# Nanobody substitutions against the XerC recombinase domain

The target is the tyrosine recombinase domain of XerC from Escherichia coli O45:K1, an enzyme that helps resolve chromosome dimers.

Target sequence: HLPKNIDVDDMNRLLDIDINDPLAVRDRAMLEVMYGAGLRLSELVGLDIKHLDLESGEVWVMGKGSKERRLPIGRNAVAWIEHWLDLRDLFGSEDDALFLSKLGKRISARNVQKRFAEWGIKQGLNNHVHPHKLRHSFATHMLESSGDLRGVQELLGHANLSTTQIYTHLDFQHLASVYD

Starting nanobody: EVQLVESGGGVVQPGGSLRLSCAASGFTFSSSNMHWVRQAPGKGPEWVSSILKDGTITLYADSVKGRFTISRDNSKNTLYLQMNSLRPEDTALYYCARTVRTRIGFGIYLYRFEYSSQGTLVTVSS

The predicted pose of the binder on its target:
């Protein structure tokens, strides 16, 4: 019996959360980035504003073993990050973290887990939504669309990546659109 | 020069309605997300509502949901706040604000609210 991931229909439902308050905007942006770039939870909460390049649509992440990598985050993630940034000042501007708690400090990994689980329930998903499932689902969807196991492992930070290899695998969003 | 000028405040009884306007100039209004913030006597600023530049997302503080409606008319460079079912706790000086995006590096931006200087006073009392 294979471990379950979040299938494409459930992933679309999870991402399409009701936007009723500024924290829902933040949560939508976190979901988009984490799924769209396959981030570890620790990488998501560790993002600072300076790690985000809005003009190129990339983020810097510090991987395991102090290896830096630049990852594309896709146009949807950029759009939702910009929506969040437009509202972020409501919670304070003293912290460098991209994603803030309602108290204006770097959002904790535990808070992200709680928010994602709650959204999974609200969106009617059958399975418990945990951040590592988003990363696993990203890897699975990338393999299904590209067939390049080595490329997916490198995007996820399992091996050393050259900038060229990272850029070549940035076409995931285009490949996903082909299957629609 | 950037200007945000509010109007439409006044004195109203509980349960009444007012419509605030914010006339904008000196920047591209249609490219800016806009906000309403209020400050009651002796209290700090409180966010009330926000609307995105194309009007697709509107957001409200819990204290005003269902009673207030934010809107914008990009052809007139004007932001609106329709306030219904007003309560004494809505008494405040109401300011409009825009989000300003400032480049601080290659592709790196800081986002900050920029407020009007005067505001418009709303008093809800019997």
């Amino acid at each position: 019996h294979l471990p379950k991931n979040i299938d494409v229909d459930d992933m679309n439902r999870l991402l399409d959360i009701d936007i009723n308050d500024p924290l829902a905007v933040r949560d939508r942006a976190m979901l988009e980035v984490m799924y769209g770039a396959g981030l570890r939870l620790s990488e998501l909460v560790g993002l600072d504003i300076k790690h985000l390049d809005l003009e190129s649509g990339e983020v810097w992440v510090m991987g395991k073993g102090s290896k830096e990598r630049r990852l594309p985050i896709g146009r949807n993630a950029v759009a939702w990050i910009e929506h969040w940034l437009d509202l972020r000042d409501l919670f304070g501007s003293e912290d460098d973290a991209l994603f803030l708690s309602k108290l204006g400090k770097r959002i904790s990994a535990r808070n992200v887990q709680k928010r994602f689980a709650e959204w999974g329930i609200k969106q009617g998903l059958n399975n418990h939504v945990h951040p590592h499932k988003l990363r696993h689902s990203f890897a699975t969807h990338m393999l299904e669309s590209s067939g390049d196991l080595r490329g997916v492992q490198e995007l996820l930070g399992h091996a050393n990546l050259s900038t060229t290899q990272i850029y070549t695998h940035l076409d995931f969003q285009h490949l996903a659109s082909v299957y629609d | 020069e950037v200007q945000l000028v509010e109007s439409g405040g006044g004195v109203v009884q509980p349960g009444g309605s007012l419509r605030l306007s914010c006339a904008a100039s000196g920047f591209t209004f249609s490219s800016s997300n806009m906000h309403w913030v209020r400050q009651a006597p002796g209290k700090g600023p409180e966010w009330v509502s926000s609307i995105l530049k194309d009007g697709t997302i509107t957001l409200y503080a819990d204290s005003v949901k269902g009673r207030f409606t934010i809107s914008r008319d990009n052809s007139k460079n004007t932001l609106y706040l329709q306030m219904n079912s007003l309560r004494p706790e809505d008494t405040a000086l109401y300011y409009c604000a825009r989000t300003v995006r400032t480049r601080i590096g290659f592709g790196i931006y800081l986002y900050r609210f920029e407020y009007s200087s005067q505001g418009t006073l709303v008093t809800v009392s019997s």

The site is largely helical. Target residues Trp80 to Leu90 mix aromatic rings and leucines with acidic side chains, flanked by the helix and loop segments Ile19 to Val25 and Ile49 to Glu55. Numbering is sequential along each chain rather than by an antibody scheme.

All complexes here are models, and every outcome is a prediction drawn from them. Each trial is compared with the template, the best design up to that point.

## Trial 1: F106P, Y111R and F113I

In the binder's CDR3, Phe106 grazes target Asp53, Tyr111 lies against target Leu54, Leu85 and Asp86, and Phe113 meets target Asp89 and Leu90. Replacing all three is predicted to be severely damaging. No reliable pose emerges. Putting a charge where Tyr111 covers two leucines is one plausible cause, although the substitutions are not tested separately.

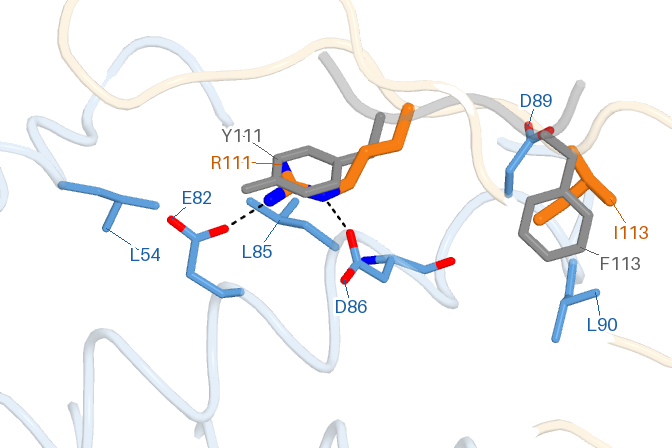
Y111R and F113I, with old side chains gray, new ones orange and target residues, including Leu85, Asp86 and Leu90, blue. In every panel, a dashed line is a polar contact in that particular model; the text follows the consensus of the predictions, so the two can differ.

## Trial 2: I108T, Y109F and F113I

Binder Ile108 touches target Ile49 and Lys50, Tyr109 rests on target Leu54 and hydrogen-bonds to Glu55, and Phe113 covers target Asp89 and Leu90. The variant comes out slightly ahead in the prediction and becomes the template.

Thr108 adds a hydrogen bond to the backbone of target Leu52, Phe109 keeps its packing without the hydroxyl bond, and Ile113 preserves the old contacts. Binder Tyr111 leaves target Leu54. The new bond may offset the lost one, but no single substitution can take the credit.

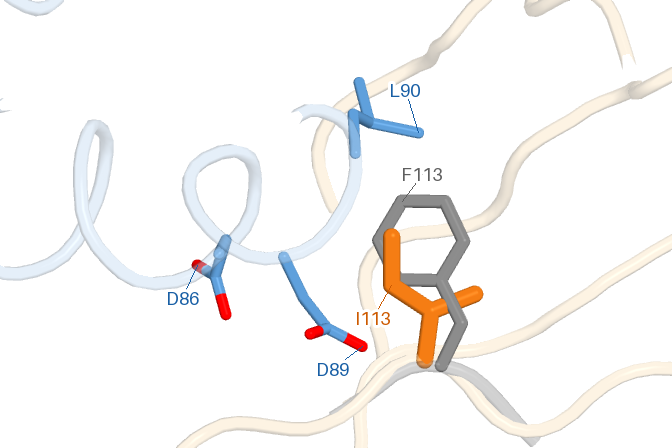
F113I beside target Asp86, Asp89 and Leu90.

## Trial 3: G107K

Binder Gly107 hydrogen-bonds through its backbone to target Leu54 and Glu55. Lysine is predicted to be tolerated, without displacing the template. It forms a salt bridge with target Asp53, while the glycine's bonds and the bridge from binder Arg103 to target Glu55 disappear. Gains and losses may roughly cancel.

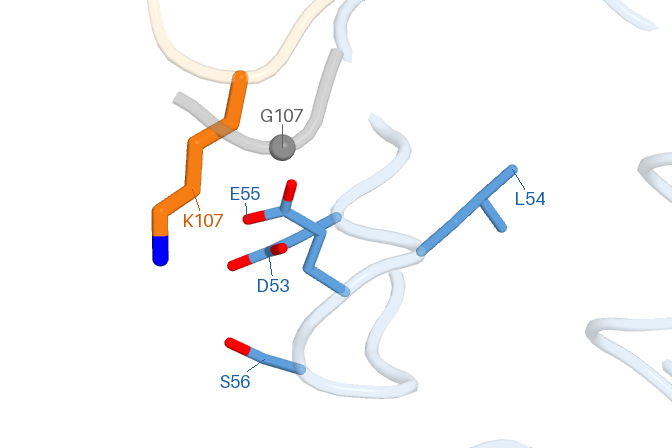
G107K with target Asp53, Leu54 and Glu55.

## Trial 4: L52S, T58L and I113R

In CDR2, binder Leu52 rests on target His83 and Thr58 skims target Ile19, while Ile113 in CDR3 contacts target Asp89 and Leu90. This combination is inferior by the score. Neither Ser52 nor Leu58 holds a lasting contact, and Arg113 trades a backbone hydrogen bond for a salt bridge to target Asp89. An exposed charge pair may be poor compensation for that bond and the leucine's packing.

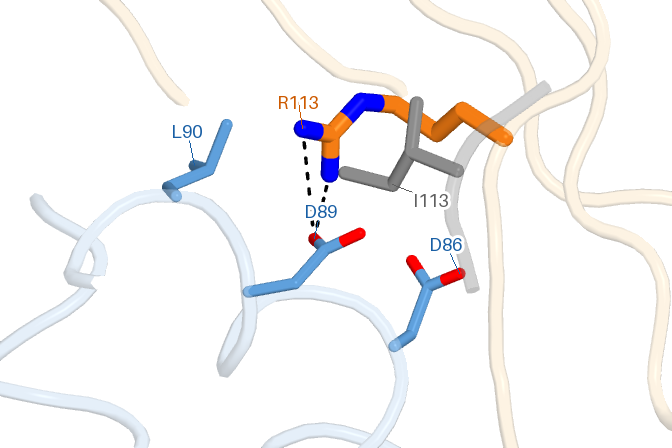
I113R near target Asp86, Asp89 and Leu90.

## Trial 5: F106P

Binder Phe106 only brushes target Leu52, Asp53 and Glu55. Proline is predicted to be slightly advantageous and is carried forward. Its contacts are equally faint and do not explain the gain, though proline may restrain CDR3 in a suitable shape.

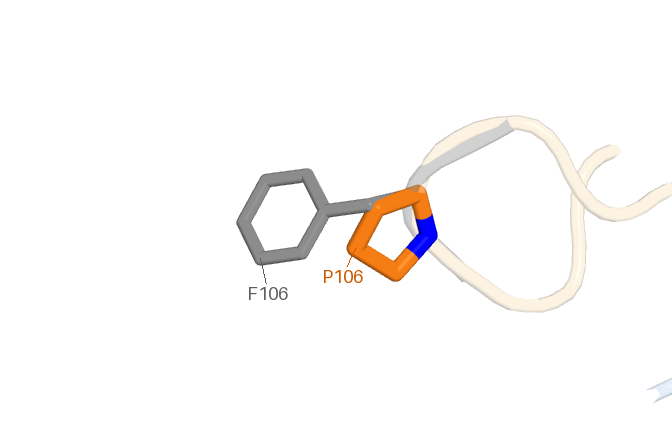
F106P, with no target residue near enough to be drawn.

## Trial 6: R112K

Binder Arg112 makes marginal contact with target Asp89. Lysine comes out level in the prediction, so arginine stays. The shorter side chain is just as peripheral, suggesting that either positive group serves here.

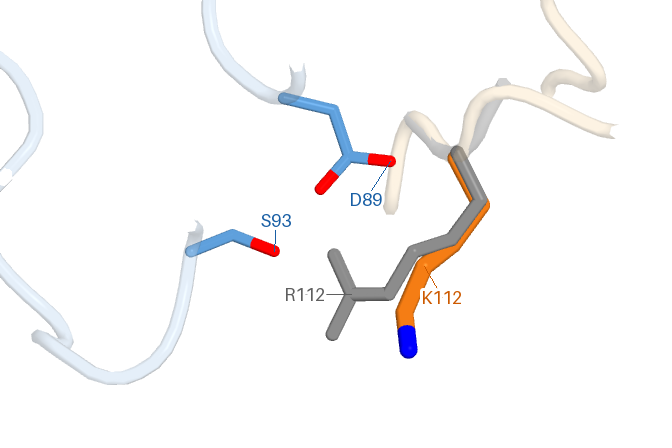
R112K with target Asp89 and Ser93.

## Trial 7: L52Y, L59T and R103Y

Binder Leu52 touches target His83, Leu59 spans target Ile19 to Pro22 and Leu87, and Arg103 pairs with target Glu55. The variant falls far behind in the prediction.

The pose shifts, with Tyr52 reaching target Ala79 and Glu82, Thr59 meeting target Ile19, Trp80 and His83, and Tyr103 finding no stable partner. Binder Thr99 and Gly107 lose hydrogen bonds. The new contacts apparently cannot replace the original arrangement.

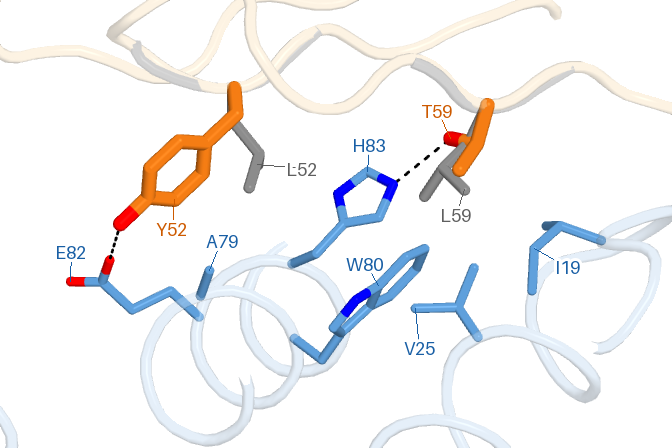
L59T and L52Y near target Ile19, Trp80, Glu82 and His83, with the old binder overlaid on the new pose.

## Trial 8: L52V

Binder Leu52 leans on target His83. Valine is equivalent by the score and is not adopted. It scarcely reaches the histidine, but binder Ile57 now packs there, which may make up for the shorter side chain.

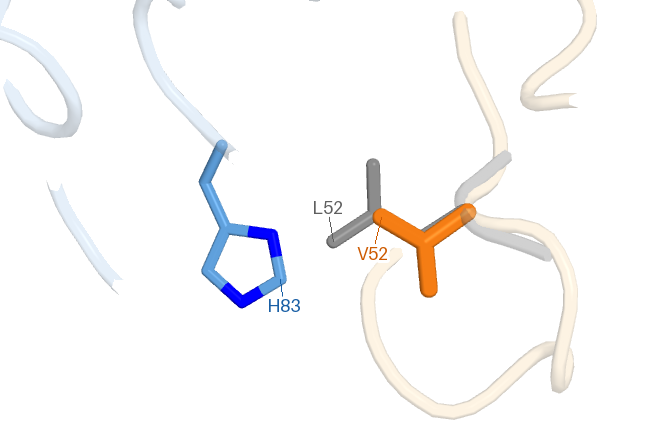
L52V beside target His83.

## Trial 9: T99Y, P106K and I113R

Binder Thr99 hydrogen-bonds to the backbone of target Asp86, Pro106 lies loosely by the target's Asp53 loop, and Ile113 sits on target Asp89 and Leu90. Together the substitutions are predicted to be highly damaging. The model cannot place the binder with confidence. Tyrosine may crowd the threonine's space, but the other changes could also contribute.

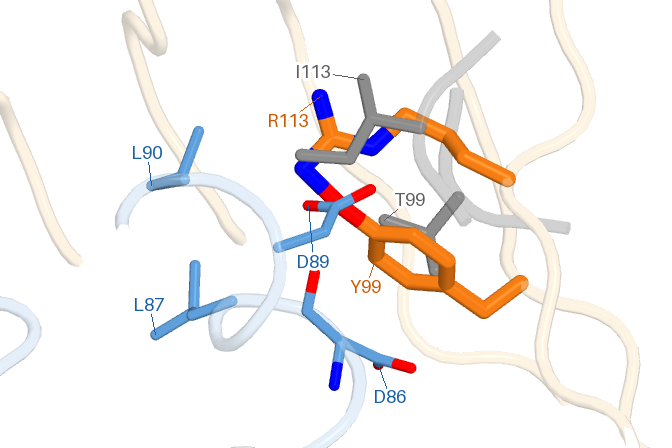
T99Y and I113R with target Asp86, Leu87, Asp89 and Leu90.

## Trial 10: R103E, P106R and Y111R

Binder Arg103 bridges to target Glu55, Pro106 grazes the same loop, and Tyr111 covers target Leu85 and Asp86. By the score, the result is far inferior. With no dependable pose, the cause is uncertain. Glutamate could repel target Glu55, and arginine may substitute poorly for the ring at 111.

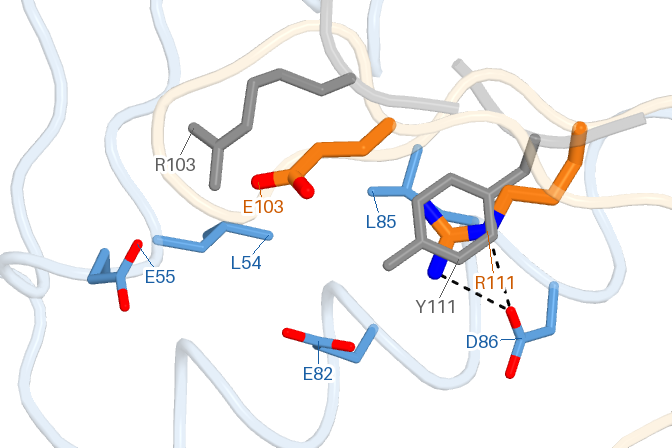
Y111R and R103E near target Glu55, Leu85 and Asp86.

## Trial 11: I57Y, T108W and R112K

Binder Ile57 contacts target Trp80, Thr108 engages target Ile49 and the Leu52 backbone, and Arg112 hardly reaches target Asp89. This set comes out behind in the prediction.

Tyr57 adds contact with target Ile19, and Lys112 forms a salt bridge to target Asp89. Trp108 lies on target Lys50, giving up both threonine contacts. Since R112K alone is neutral, suspicion falls on the aromatics, perhaps on the bulk of tryptophan.

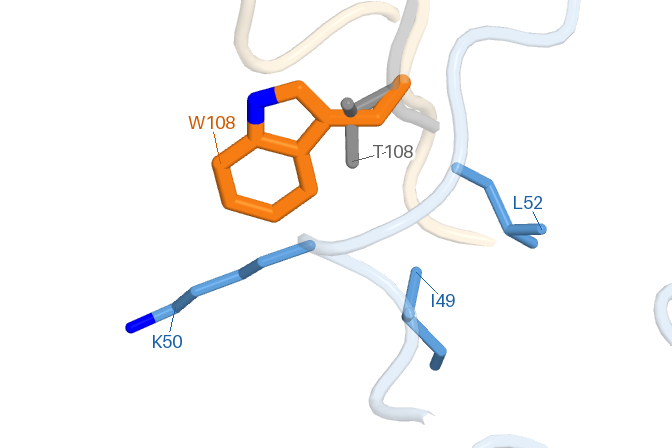
T108W with target Ile49, Lys50 and Leu52.

## Trial 12: T108Q

Binder Thr108 packs against target Ile49 and bonds to the backbone of target Leu52. Glutamine is predicted to be tolerated, leaving the template unchanged. Both packing and hydrogen bonding move to target Lys50, apparently an even exchange.

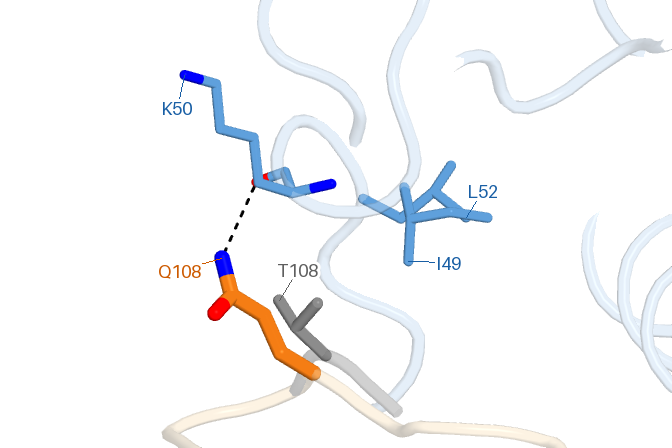
T108Q beside target Ile49, Lys50 and Leu52.

## Trial 13: T108V, F109Y and Y111R

Binder Thr108 meets target Ile49 and Leu52, Phe109 rests on target Glu55, and Tyr111 lies over target Leu85 and Asp86. The prediction puts this variant far behind, and no trustworthy pose results. Y111R is shared with trials 1 and 10, which end the same way, making it the likeliest cause without isolating it.

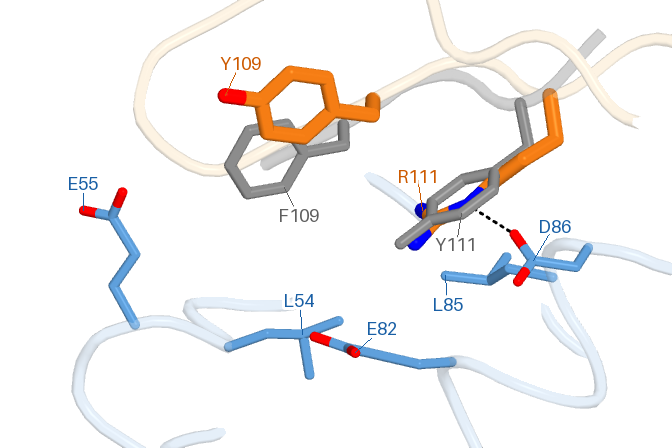
Y111R and F109Y with target Leu54, Glu55, Leu85 and Asp86.

## Trial 14: R112E

This substitution reverses the charge of binder Arg112, at the fringe of target Asp89. It is probably inferior by the score and is set aside. The contact remains slight and offers no explanation, though longer-range repulsion from the acidic surface is possible.

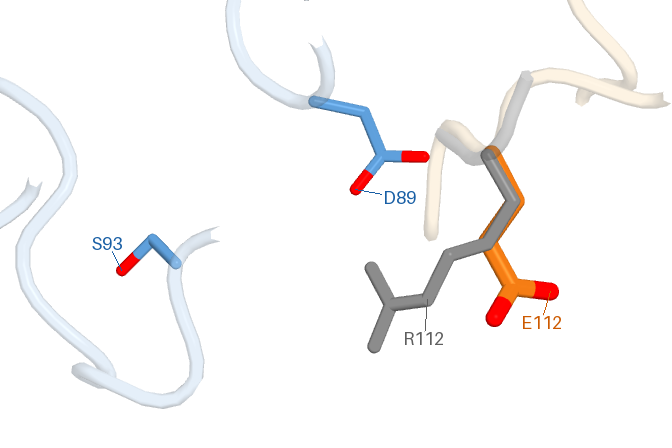
R112E near target Asp89 and Ser93.

## Trial 15: I57W

Binder Ile57 sits against target Trp80. Tryptophan ties with the template in the prediction and is not kept. Its ring also reaches target Ile19, Val25 and His83, but binder Leu59 loses target Asp21 and Pro22. The extra bulk seems mainly to redistribute packing.

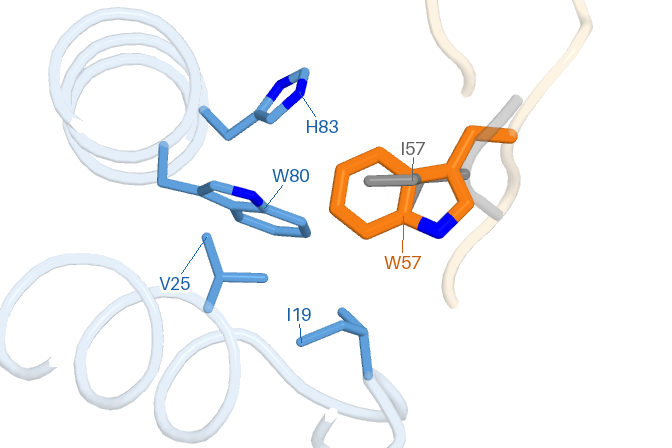
I57W among target Ile19, Val25, Trp80 and His83.

## Trial 16: T108V

Binder Thr108 touches target Ile49 and hydrogen-bonds to the backbone of target Leu52. Valine, similar in shape but without a hydroxyl, is predicted to be tolerated, and the template stands. It packs against target Ile49 and Lys50, suggesting that nonpolar contact can replace the hydrogen bond.

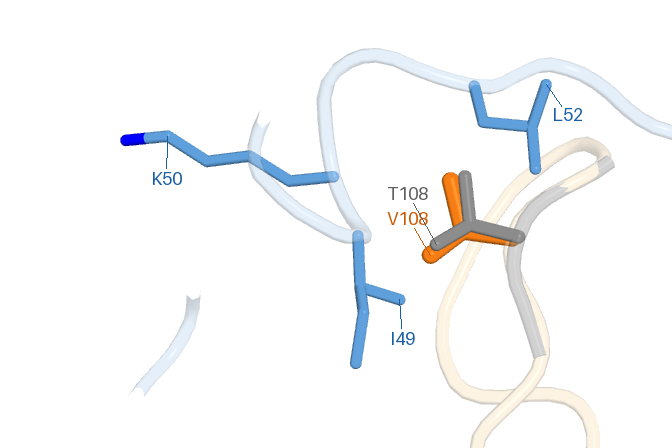
T108V with target Ile49, Lys50 and Leu52.

## Trial 17: G107K

Binder Gly107, now next to Pro106, still bonds to target Leu54 and Glu55. Lysine again comes out level in the prediction, and glycine remains. This time it simply packs against target Asp53, while binder Thr108 loses its contacts. This part of CDR3 appears able to rearrange at little cost.

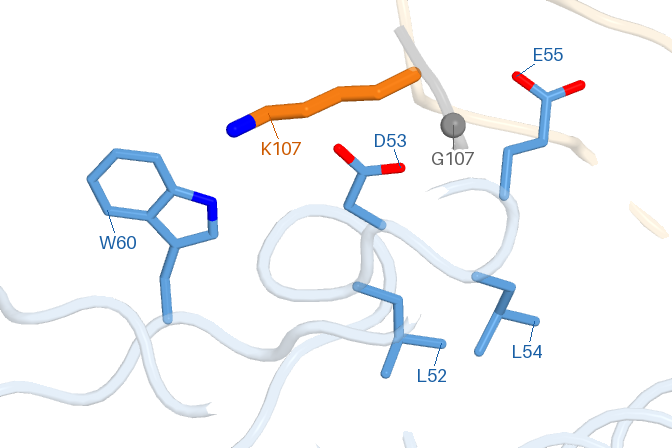
G107K alongside target Leu52 to Glu55.

## Trial 18: N33V

In CDR1, binder Asn33 both touches and hydrogen-bonds to target Asp86. Valine is superior by the score and enters the template. It keeps the packing and loses the bond, so contacts alone do not explain the gain. Valine may cost less to desolvate than an amide, or better support the local backbone.

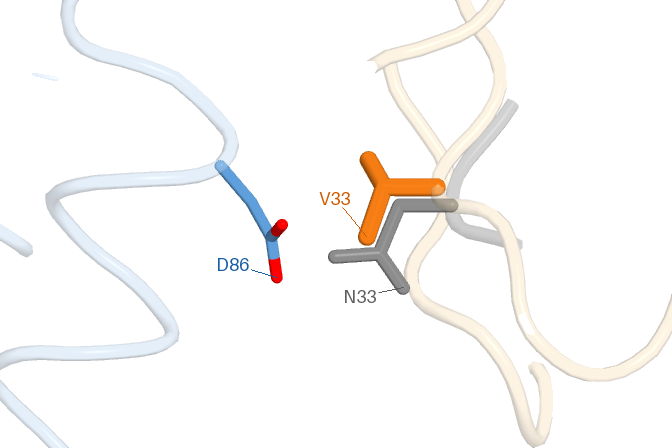
N33V beside target Asp86.

## Trial 19: R103H, T108Y and Y111K

Binder Arg103 pairs with target Glu55, Thr108 contacts target Ile49 and Leu52, and Tyr111 rests on target Leu85 and Asp86. The combination is predicted to be damaging.

His103 has no persistent contact, Tyr108 moves to target Lys50, and binder Gly107 and Phe109 lose their contacts with the target's Glu55 loop. Lys111 retains its packing and adds a salt bridge to target Asp86. Loosening several loop contacts at once may outweigh that addition.

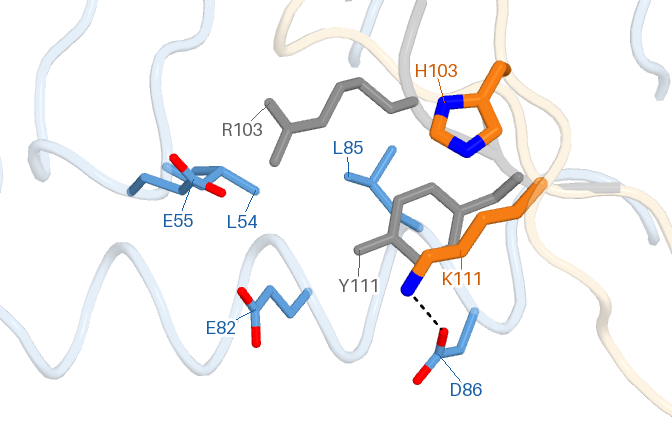
Y111K and R103H near target Glu55, Leu85 and Asp86.

## The final design and what the target favors

The best design is the trial 18 variant, carrying N33V, F106P, I108T, Y109F and F113I. It comes out far ahead of the start in the prediction, with a confidently modelled interface.

Final nanobody: EVQLVESGGGVVQPGGSLRLSCAASGFTFSSSVMHWVRQAPGKGPEWVSSILKDGTITLYADSVKGRFTISRDNSKNTLYLQMNSLRPEDTALYYCARTVRTRIGPGTFLYRIEYSSQGTLVTVSS

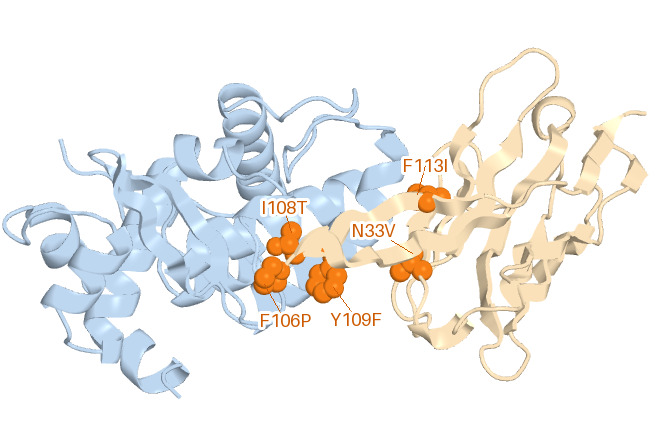
The final complex, with the target pale blue, the binder pale orange and side chains that differ from the start as orange spheres.

The predictions favor uncharged packing along the target's Trp80 to Leu90 stretch, despite its acidity. Binder Val33, Thr99 and Tyr111 surround target Asp86, and Ile113 meets target Asp89 and Leu90. Hydrophobic binder residues Trp47, Leu52, Ile57 and Leu59 cover the adjoining surface, including target Pro22, Trp80 and His83. On the other flank, binder Arg103, Gly107 and Phe109 hold target Leu54 and Glu55.

Single substitutions support valine at binder position 33 and, more modestly, proline at 106. There is predicted latitude for valine at 52, tryptophan at 57, lysine at 107 or 112, and valine or glutamine at 108.

The predictions argue against arginine at 111 and probably glutamate at 112. They also disfavor combinations that replace Arg103, Leu59 or Thr99, put arginine at 113, or place a large aromatic at 108. Apart from R112E, these cautions rest on grouped substitutions, so each individual cost remains uncertain. No variant whose new side chain forms a salt bridge comes out ahead.